Fitting a nanobody to a helix-turn-helix domain

How do you cover a greasy patch of protein when charged and polar groups crowd around it? That is the problem posed by this site on a helix-turn-helix domain-containing protein from Bacillales. Leucines and a phenylalanine lie beside a histidine, a lysine, asparagines and acidic residues, so a binder has to bury hydrocarbon without stranding groups that would rather stay in water.

The target sequence is: MKQSIRAARINIGLTQTEAANNLNINVDTLSKYERNSSKITRDLILKMEHLYFVDANHIFFGDESEFYRIRRMQRDKHNTEREEEECTT

The starting binder is a 120-residue nanobody: EVQLVESGGGVVQPGGSLRLSCAASGFTMSDYIMYWYRQAAGIERELIASILTNGITNYVDSVKGRFTISRDNSENTMYLQMNSLRAEDTGLYYCAAINVGGRGPPNPYWGQGTLVTVSS

Predicted starting complex, target first:
């Protein structure tokens, strides 16, 4: 199951300001990537893996609104089969 | 030169406790995200815990509630308190230091590891 960049940051307990400071980028830059990460660099992805305690294979990269649309579709597909609950934040 | 030296490993019975140390030299540990990894025989090295520069700690599910990471900035040393040890905790334990704010990809410093054996 994939999570958004925003969710990964929140799960580790960091504010946007704290995460941006650790990554040595502006908080506005991080905020933009959390909304749409399609142009995020590979170096920054690797840094986020370390900072956020996650594997990039478990992160959705792209438009955050598309992330929620995909999650809704997956939930609708599984309505009759009952899935185990999602990870809590 | 930068060095990380782990110590405190040993043989312990299931349910027992050990405290690992990671002494840093050549850099200020509080400027880095510090990590504990472990590697069992035949398995890839796995990340088990981290402590961020601001003191936030994180753990993988398999060690939550049993392991506690901490850092003593005055001694430039990080610790891992391991309680309620299980046979599956057996392995070589490494500390690592990573600065994610530098230029280019992250470039971790690694220790040599300390062996923990949990056996009856």
């Amino acid at each position: 199951m994939k999570q958004s960049i925003r969710a990964a940051r929140i799960n580790i307990g960091l504010t946007q300001t704290e995460a941006a400071n650790n990554l040595n980028i502006n908080v506005d830059t991080l905020s933009k990537y959390e909304r749409n990460s399609s142009k995020i660099t590979r170096d920054l992805i690797l840094k986020m893996e370390h900072l956020y305690f996650v594997d990039a294979n478990h992160i959705f990269f792209g438009d955050e609104s598309e992330f929620y649309r995909i999650r809704r579709m997956q939930r609708d597909k599984h309505n009759t089969e009952r899935e185990e609950e999602e990870c809590t934040t | 030169e930068v060095q990380l030296v782990e110590s405190g490993g040993g043989v312990v019975q299931p349910g027992g406790s050990l405290r690992l140390s990671c002494a840093a030299s050549g850099f200020t540990m509080s400027d880095y995200i510090m990590y504990w990894y472990r590697q069992a025989a035949g398995i890839e090295r796995e990340l088990i815990a981290s402590i961020l520069t601001n003191g936030i700690t994180n753990y993988v599910d398999s060690v939550k509630g049993r392991f506690t990471i901490s850092r003593d900035n005055s001694e430039n040393t990080m610790y891992l308190q391991m309680n309620s040890l299980r046979a599956e905790d057996t392995g070589l334990y490494y500390c690592a230091a990573i600065n994610v704010g530098g230029r280019g990809p992250p470039n971790p410093y690694w220790g040599q590891g300390t062996l923990v054996t949990v056996s009856s």

Residues are numbered sequentially along each chain, not by an antibody scheme. All structures and binding outcomes here are computer predictions, not measurements.

In the starting model, the nanobody's CDR2 loop and nearby framework surround the target's Phe53. CDR1 meets the target's His50 and Leu51, while CDR3 runs along the helix from Asp43 to His50 and reaches over to Asn22 and Asn24. Each variant is made from the best design so far, the current lead, and compared with it.

Val100Leu, in CDR3, is predicted to improve binding. Valine rests against the target's Asn22, Leu23 and Lys47. Leucine, one carbon longer, lies against Lys47, His50 and Leu51, and its backbone hydrogen bonds to Lys47. The longer reach seems to outweigh the loss of a backbone hydrogen bond between the binder's Gly101 and the target's Asn22. This variant becomes the current lead.

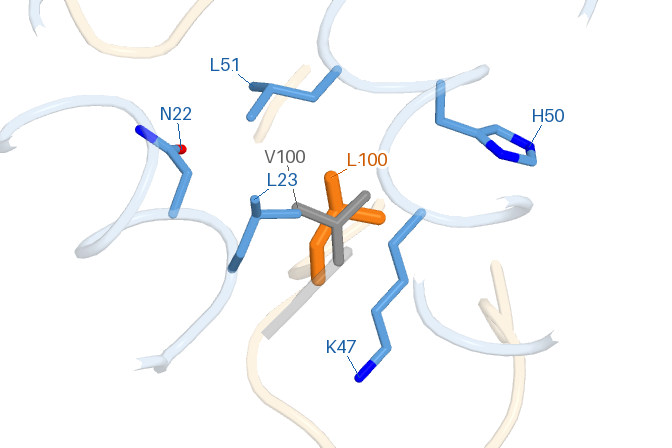
Val100Leu, with the old side chain in gray, the new one in orange, and target residues Asn22, Leu23, Lys47, His50 and Leu51 in blue. Dashes in these pictures mark polar contacts in a single prediction; the text counts only contacts that most of the models share.

With Tyr35Phe, in CDR1, the modelled complex is likely tighter than with the current lead. Both rings contact the target's His50, but only tyrosine hydrogen bonds to its backbone. A hydroxyl must shed water to enter an interface, and this bond may not repay that cost. Phe35 is carried forward alongside Leu100.

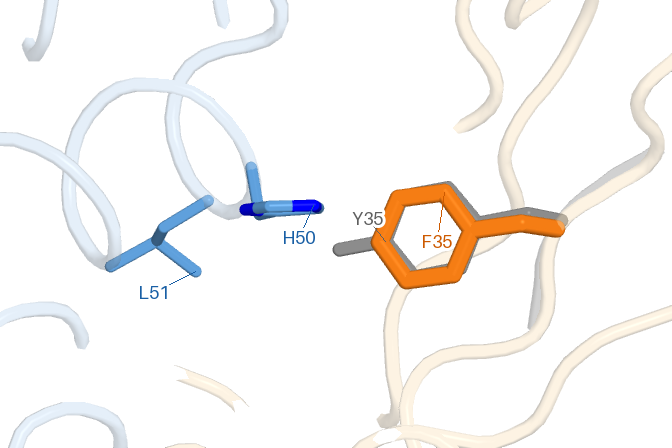
Tyr35Phe beside the target's His50 and Leu51.

Versus the current lead, a variant with Ile56Trp in CDR2 and Arg103Trp in CDR3 is predicted to bind far worse. At position 56, contact shifts from the target's Gly13 and Leu14 to Ile12 and Gly13. Arg103 only grazes the target's Lys47, and Trp103 finds no lasting partner. A hydrogen bond forms between the binder's Thr53 and the target's Asn22, apparently without compensating. Either bulky ring could be responsible.

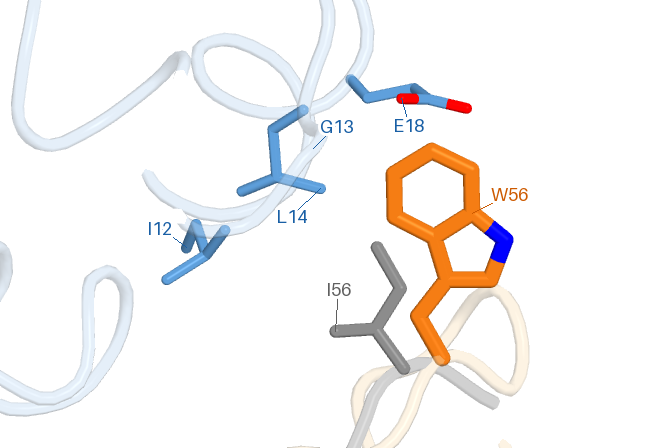
Ile56Trp with the target's Ile12, Gly13, Leu14 and Glu18.

For Pro106Asp, in CDR3, predicted binding is lower. Proline nestles against the target's Leu46, Lys47 and His50, whereas aspartate puts a negative charge near the target's Asp43, which probably repels it. The binder's Pro105 leaves Asp43 to take over the vacated surface, and its Gly101 and Gly102 lose their backbone hydrogen bonds to the target's Asn24 and Lys47.

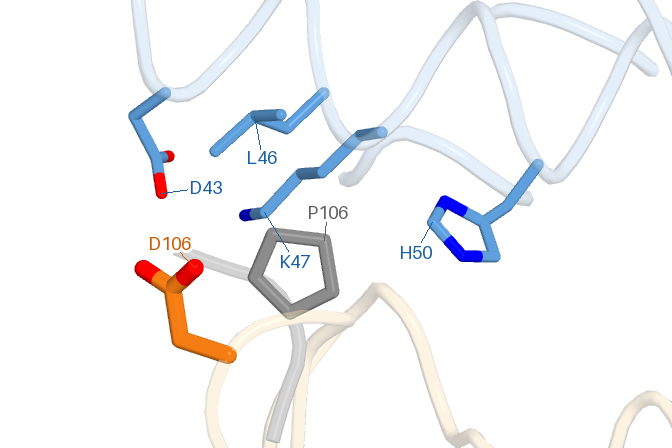
Pro106Asp with the target's Asp43, Leu46, Lys47 and His50.

According to the prediction, Asn58Phe in CDR2 makes the binder far worse at holding the target. Asparagine sits against the target's Phe53. Pairing aromatic rings can be favorable, but here the model cannot settle on a bound arrangement, perhaps because there is no room for the added ring.

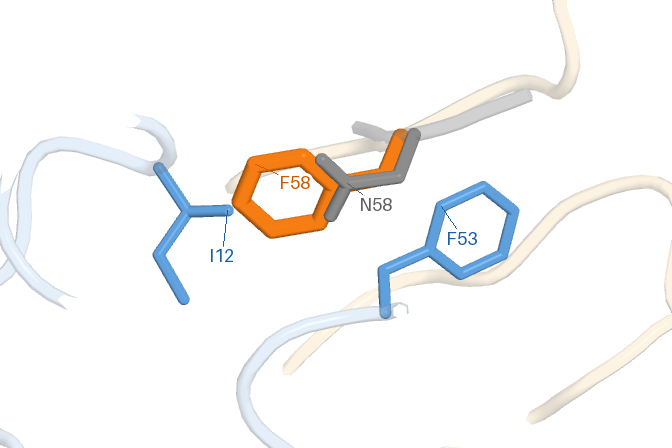
Asn58Phe near the target's Ile12 and Phe53.

Given Gly104Arg, in CDR3, the variant is expected to fall short of the current lead. The glycine backbone hydrogen bonds to the target's Lys47, while arginine merely brushes that residue. Glycine allows backbone angles that other residues resist, and the loop may depend on them.

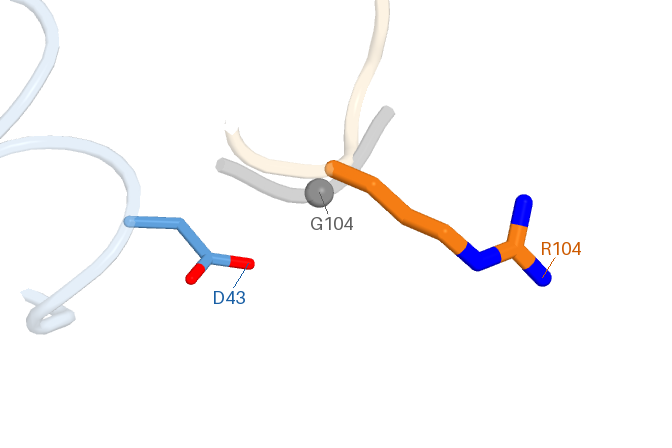
Gly104Arg and the target's Asp43.

Ser50Trp, in CDR2, is predicted to impair binding severely. The small serine lies against the target's Phe53, as do the binder's Leu47, Asn58 and Val60. With tryptophan, no reliable complex emerges, which suggests that it takes up space Phe53 needs.

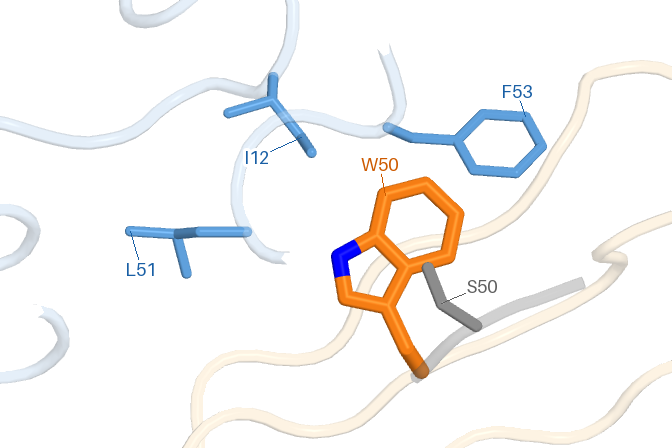
Ser50Trp with the target's Ile12, Leu51 and Phe53.

The complex bearing Pro105Asn, in CDR3, is expected to be looser than that of the current lead. Proline leans on the target's Asp43, and asparagine touches Leu46 instead. The swap removes a ring that restrains the backbone and sets a polar amide by a nonpolar side chain, and either could be costly.

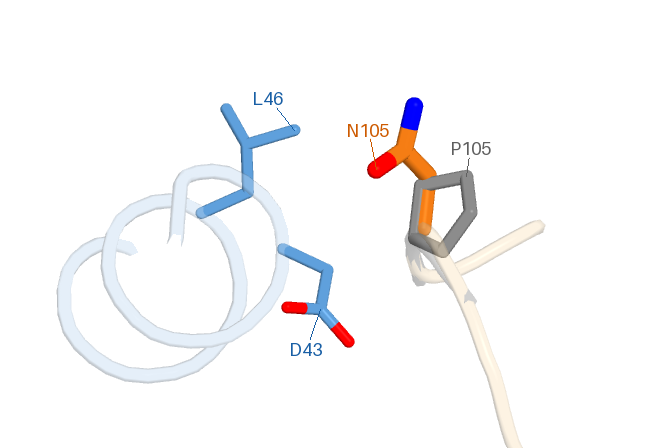
Pro105Asn beside the target's Asp43 and Leu46.

Against the current lead, Pro106Gly is modelled as binding far worse. Proline's contacts with the target's Leu46, Lys47 and His50 dwindle to a faint touch on Lys47. Glycine brings no charge, so repulsion is unlikely to be the whole story at this position. Both replacements point to the value of proline's nonpolar surface, its stiffness, or both.

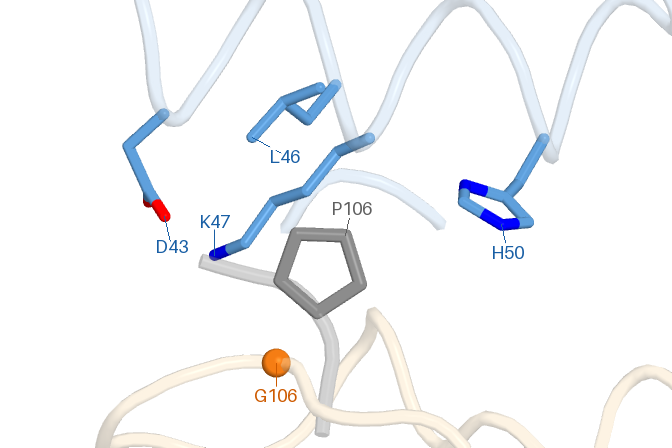
Pro106Gly with the target's Asp43, Leu46, Lys47 and His50.

For Ser50Met in CDR2 together with Ile98Glu in CDR3, computed binding is much lower. The original residues contact the target's Phe53 and His50, respectively, and the variant cannot be placed on the target with confidence. Methionine may crowd Phe53, or glutamate may bury a charge where hydrocarbon fits better, but the effects cannot be separated.

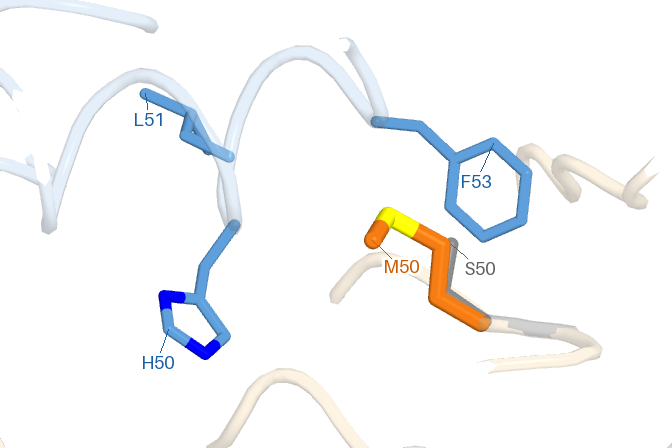
Ser50Met, laid onto the current lead's pose, with the target's His50, Leu51 and Phe53.

The prediction is that Tyr59Lys, in CDR2, leaves the binder about as good at holding the target as before. Tyrosine and lysine each only skim the target's Phe53, which probably explains why so large a chemical change matters so little. The current lead keeps Tyr59.

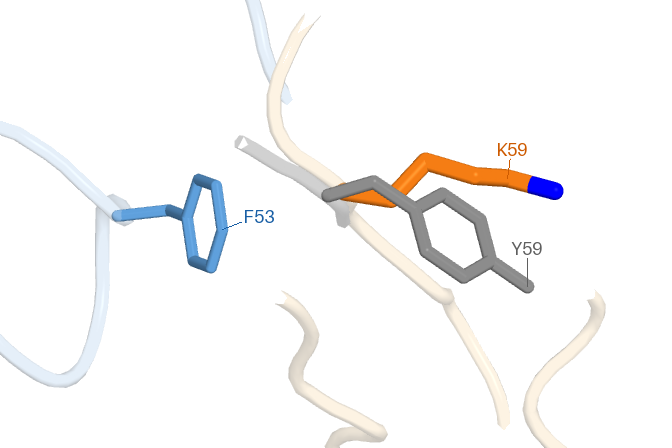
Tyr59Lys near the target's Phe53.

With Phe35Met in CDR1 and Thr53Ile in CDR2, the variant is expected to surpass the current lead. Methionine makes less contact with the target's His50 than phenylalanine does, and position 53 stays at the fringe of the target's Asn22. The visible gain is next door, where the binder's Asn54 now hydrogen bonds to the target's Glu18. CDR2 may have shifted a little, but the mutated residues' own contacts do not explain the result, and neither can be credited alone. Both are carried forward.

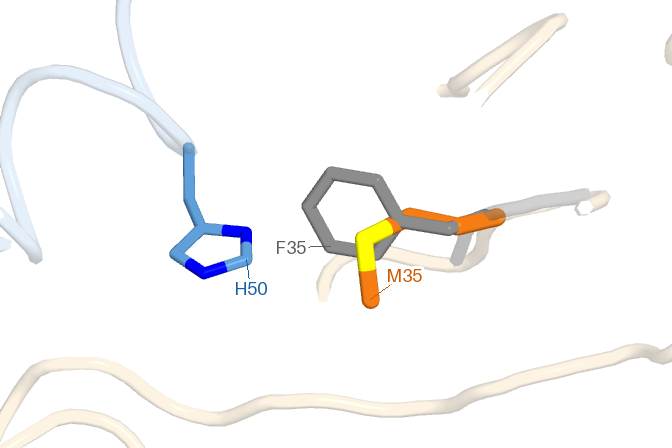
Phe35Met beside the target's His50.

Ile33Asn in CDR1, combined with Leu100Thr in CDR3, is predicted to weaken binding greatly. Ile33 covers the target's Leu51, and Leu100 now contacts Leu23, Lys47, His50 and Leu51. With polar residues at both positions, the model finds no convincing way to dock. Loss of nonpolar cover around Leu51 is a plausible cause, though each mutation's share is unknown.

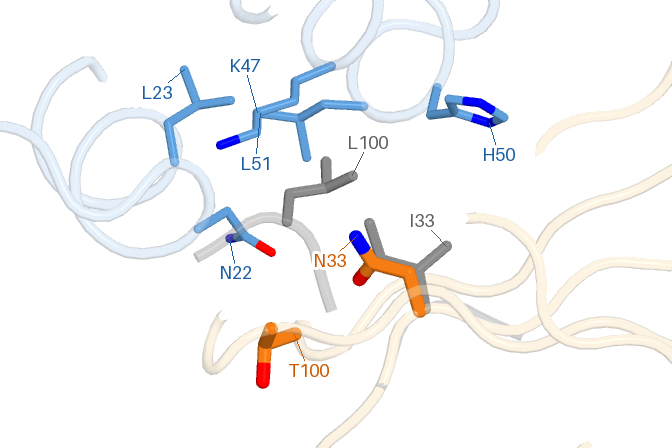
Leu100Thr and Ile33Asn, laid onto the current lead's pose, with the target's Asn22, Leu23, Lys47, His50 and Leu51.

When CDR3 carries Ile98His and Pro105Arg, the complex is expected to be far looser than with the current lead. Ile98 meets the target's His50 and Pro105 its Asp43, but the variant has no dependable bound structure. Arginine could in principle pair with Asp43. Any such benefit seems outweighed by the loss of proline, the more polar residue at 98, or both.

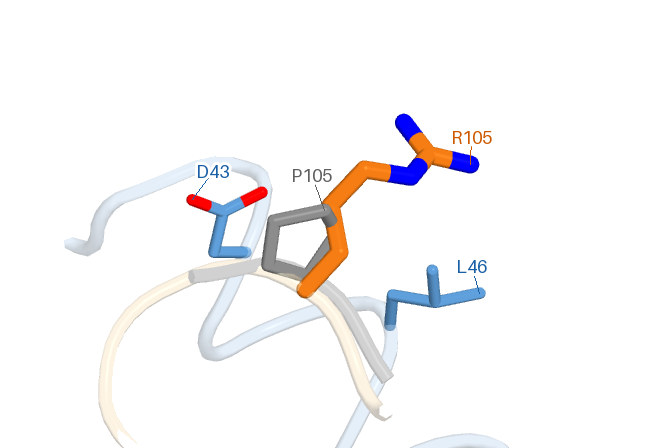
Pro105Arg near the target's Asp43 and Leu46.

Pro106Asp, now made in the lead containing Met35 and Ile53, is predicted to bind far worse than that lead. Proline's fit against the target's Leu46, Lys47 and His50 is again given up, and this time the binder's placement is uncertain altogether. Aspartate is disfavored in both backgrounds, plausibly for the same reasons.

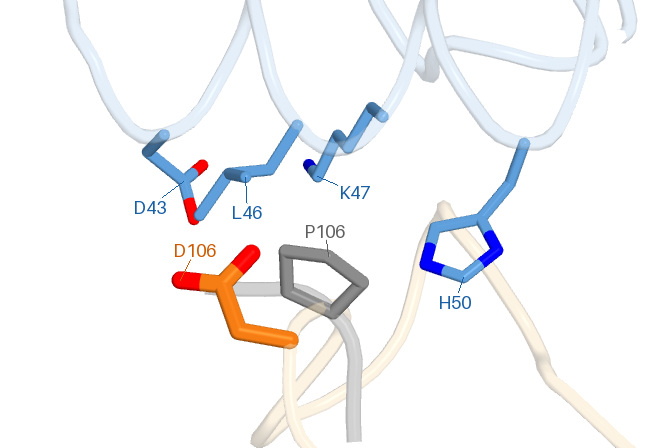
Pro106Asp among the target's Asp43, Leu46, Lys47 and His50.

For Leu100Tyr, expected binding is much lower. Leucine fits among the target's Leu23, Lys47, His50 and Leu51, with its backbone bonded to Lys47, whereas tyrosine yields no trustworthy complex. Taken with valine, this suggests a hollow of limited size that leucine fills and a rigid, hydroxyl-tipped ring overfills.

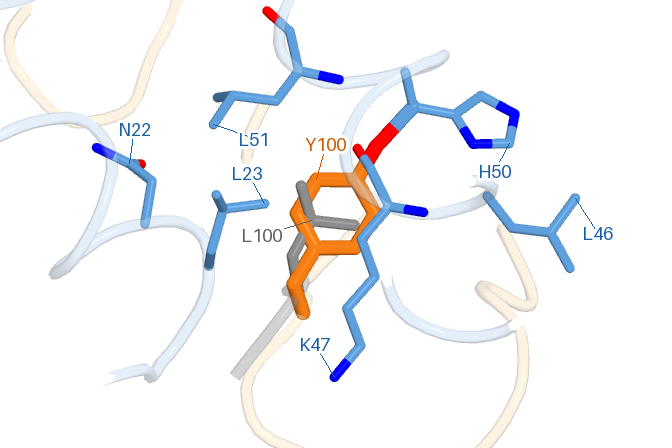
Leu100Tyr with the target's Asn22, Leu23, Leu46, Lys47, His50 and Leu51.

According to the prediction, Gly104Asn makes the binder far worse at holding the target. In this lead, glycine only lightly touches the target's Asp43 and Lys47, and asparagine still grazes Lys47. The larger losses lie elsewhere: the binder's Asn54 lets go of the target's Glu18, and its Pro106 comes off His50. As with arginine, adding a side chain here may distort CDR3.

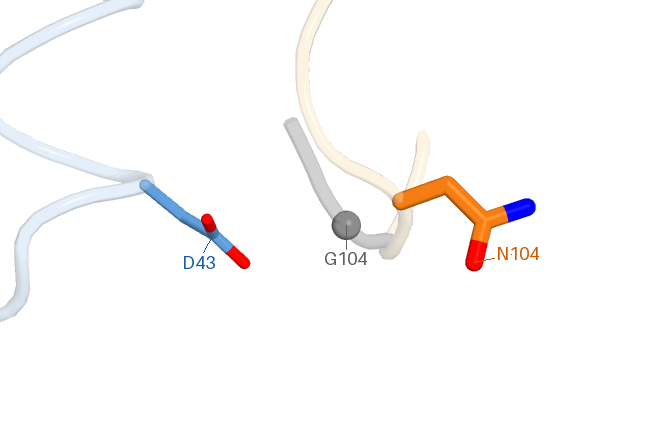
Gly104Asn and the target's Asp43.

The best design overall carries Tyr35Met, Thr53Ile and Val100Leu relative to the start. It is predicted to bind far better than the starting nanobody, with moderate confidence in its modelled interface.

Its sequence is: EVQLVESGGGVVQPGGSLRLSCAASGFTMSDYIMMWYRQAAGIERELIASILINGITNYVDSVKGRFTISRDNSENTMYLQMNSLRAEDTGLYYCAAINLGGRGPPNPYWGQGTLVTVSS

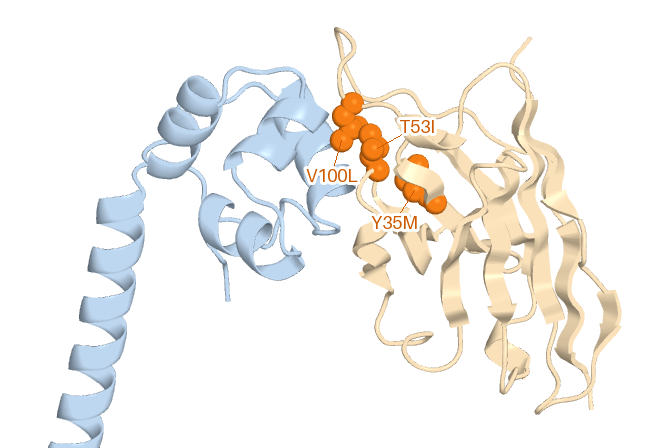
The final complex, with the target in pale blue, the binder in pale orange and the side chains that differ from the start as orange spheres.

The predictions favor a binder that covers the target's Leu23, His50 and Leu51 with medium-sized nonpolar side chains. Leucine at binder position 100 has the clearest support, while the isoleucines at 33 and 98 are tested only in paired mutations. Position 35 does better without tyrosine's hydroxyl, and methionine there is favored in company with Ile53.

Along the target helix bearing Asp43 and Lys47, the predictions favor keeping the binder's Gly104, Pro105 and Pro106, with backbone hydrogen bonds from Gly101 and Gly102 serving the target's Asn22, Asn24 and Lys47. Around the target's Phe53, they favor the compact Ser50 and Asn58, flanked by Leu47 and Val60. Nearby, the binder's Leu52 and Ile56 cover the target's Leu14, and Asn54 reaches Glu18. The changes to avoid, by these predictions, are aromatic rings at binder positions 50, 58 and 100, a side chain at 104, an acid near the target's Asp43, and the loss of either Pro105 or Pro106.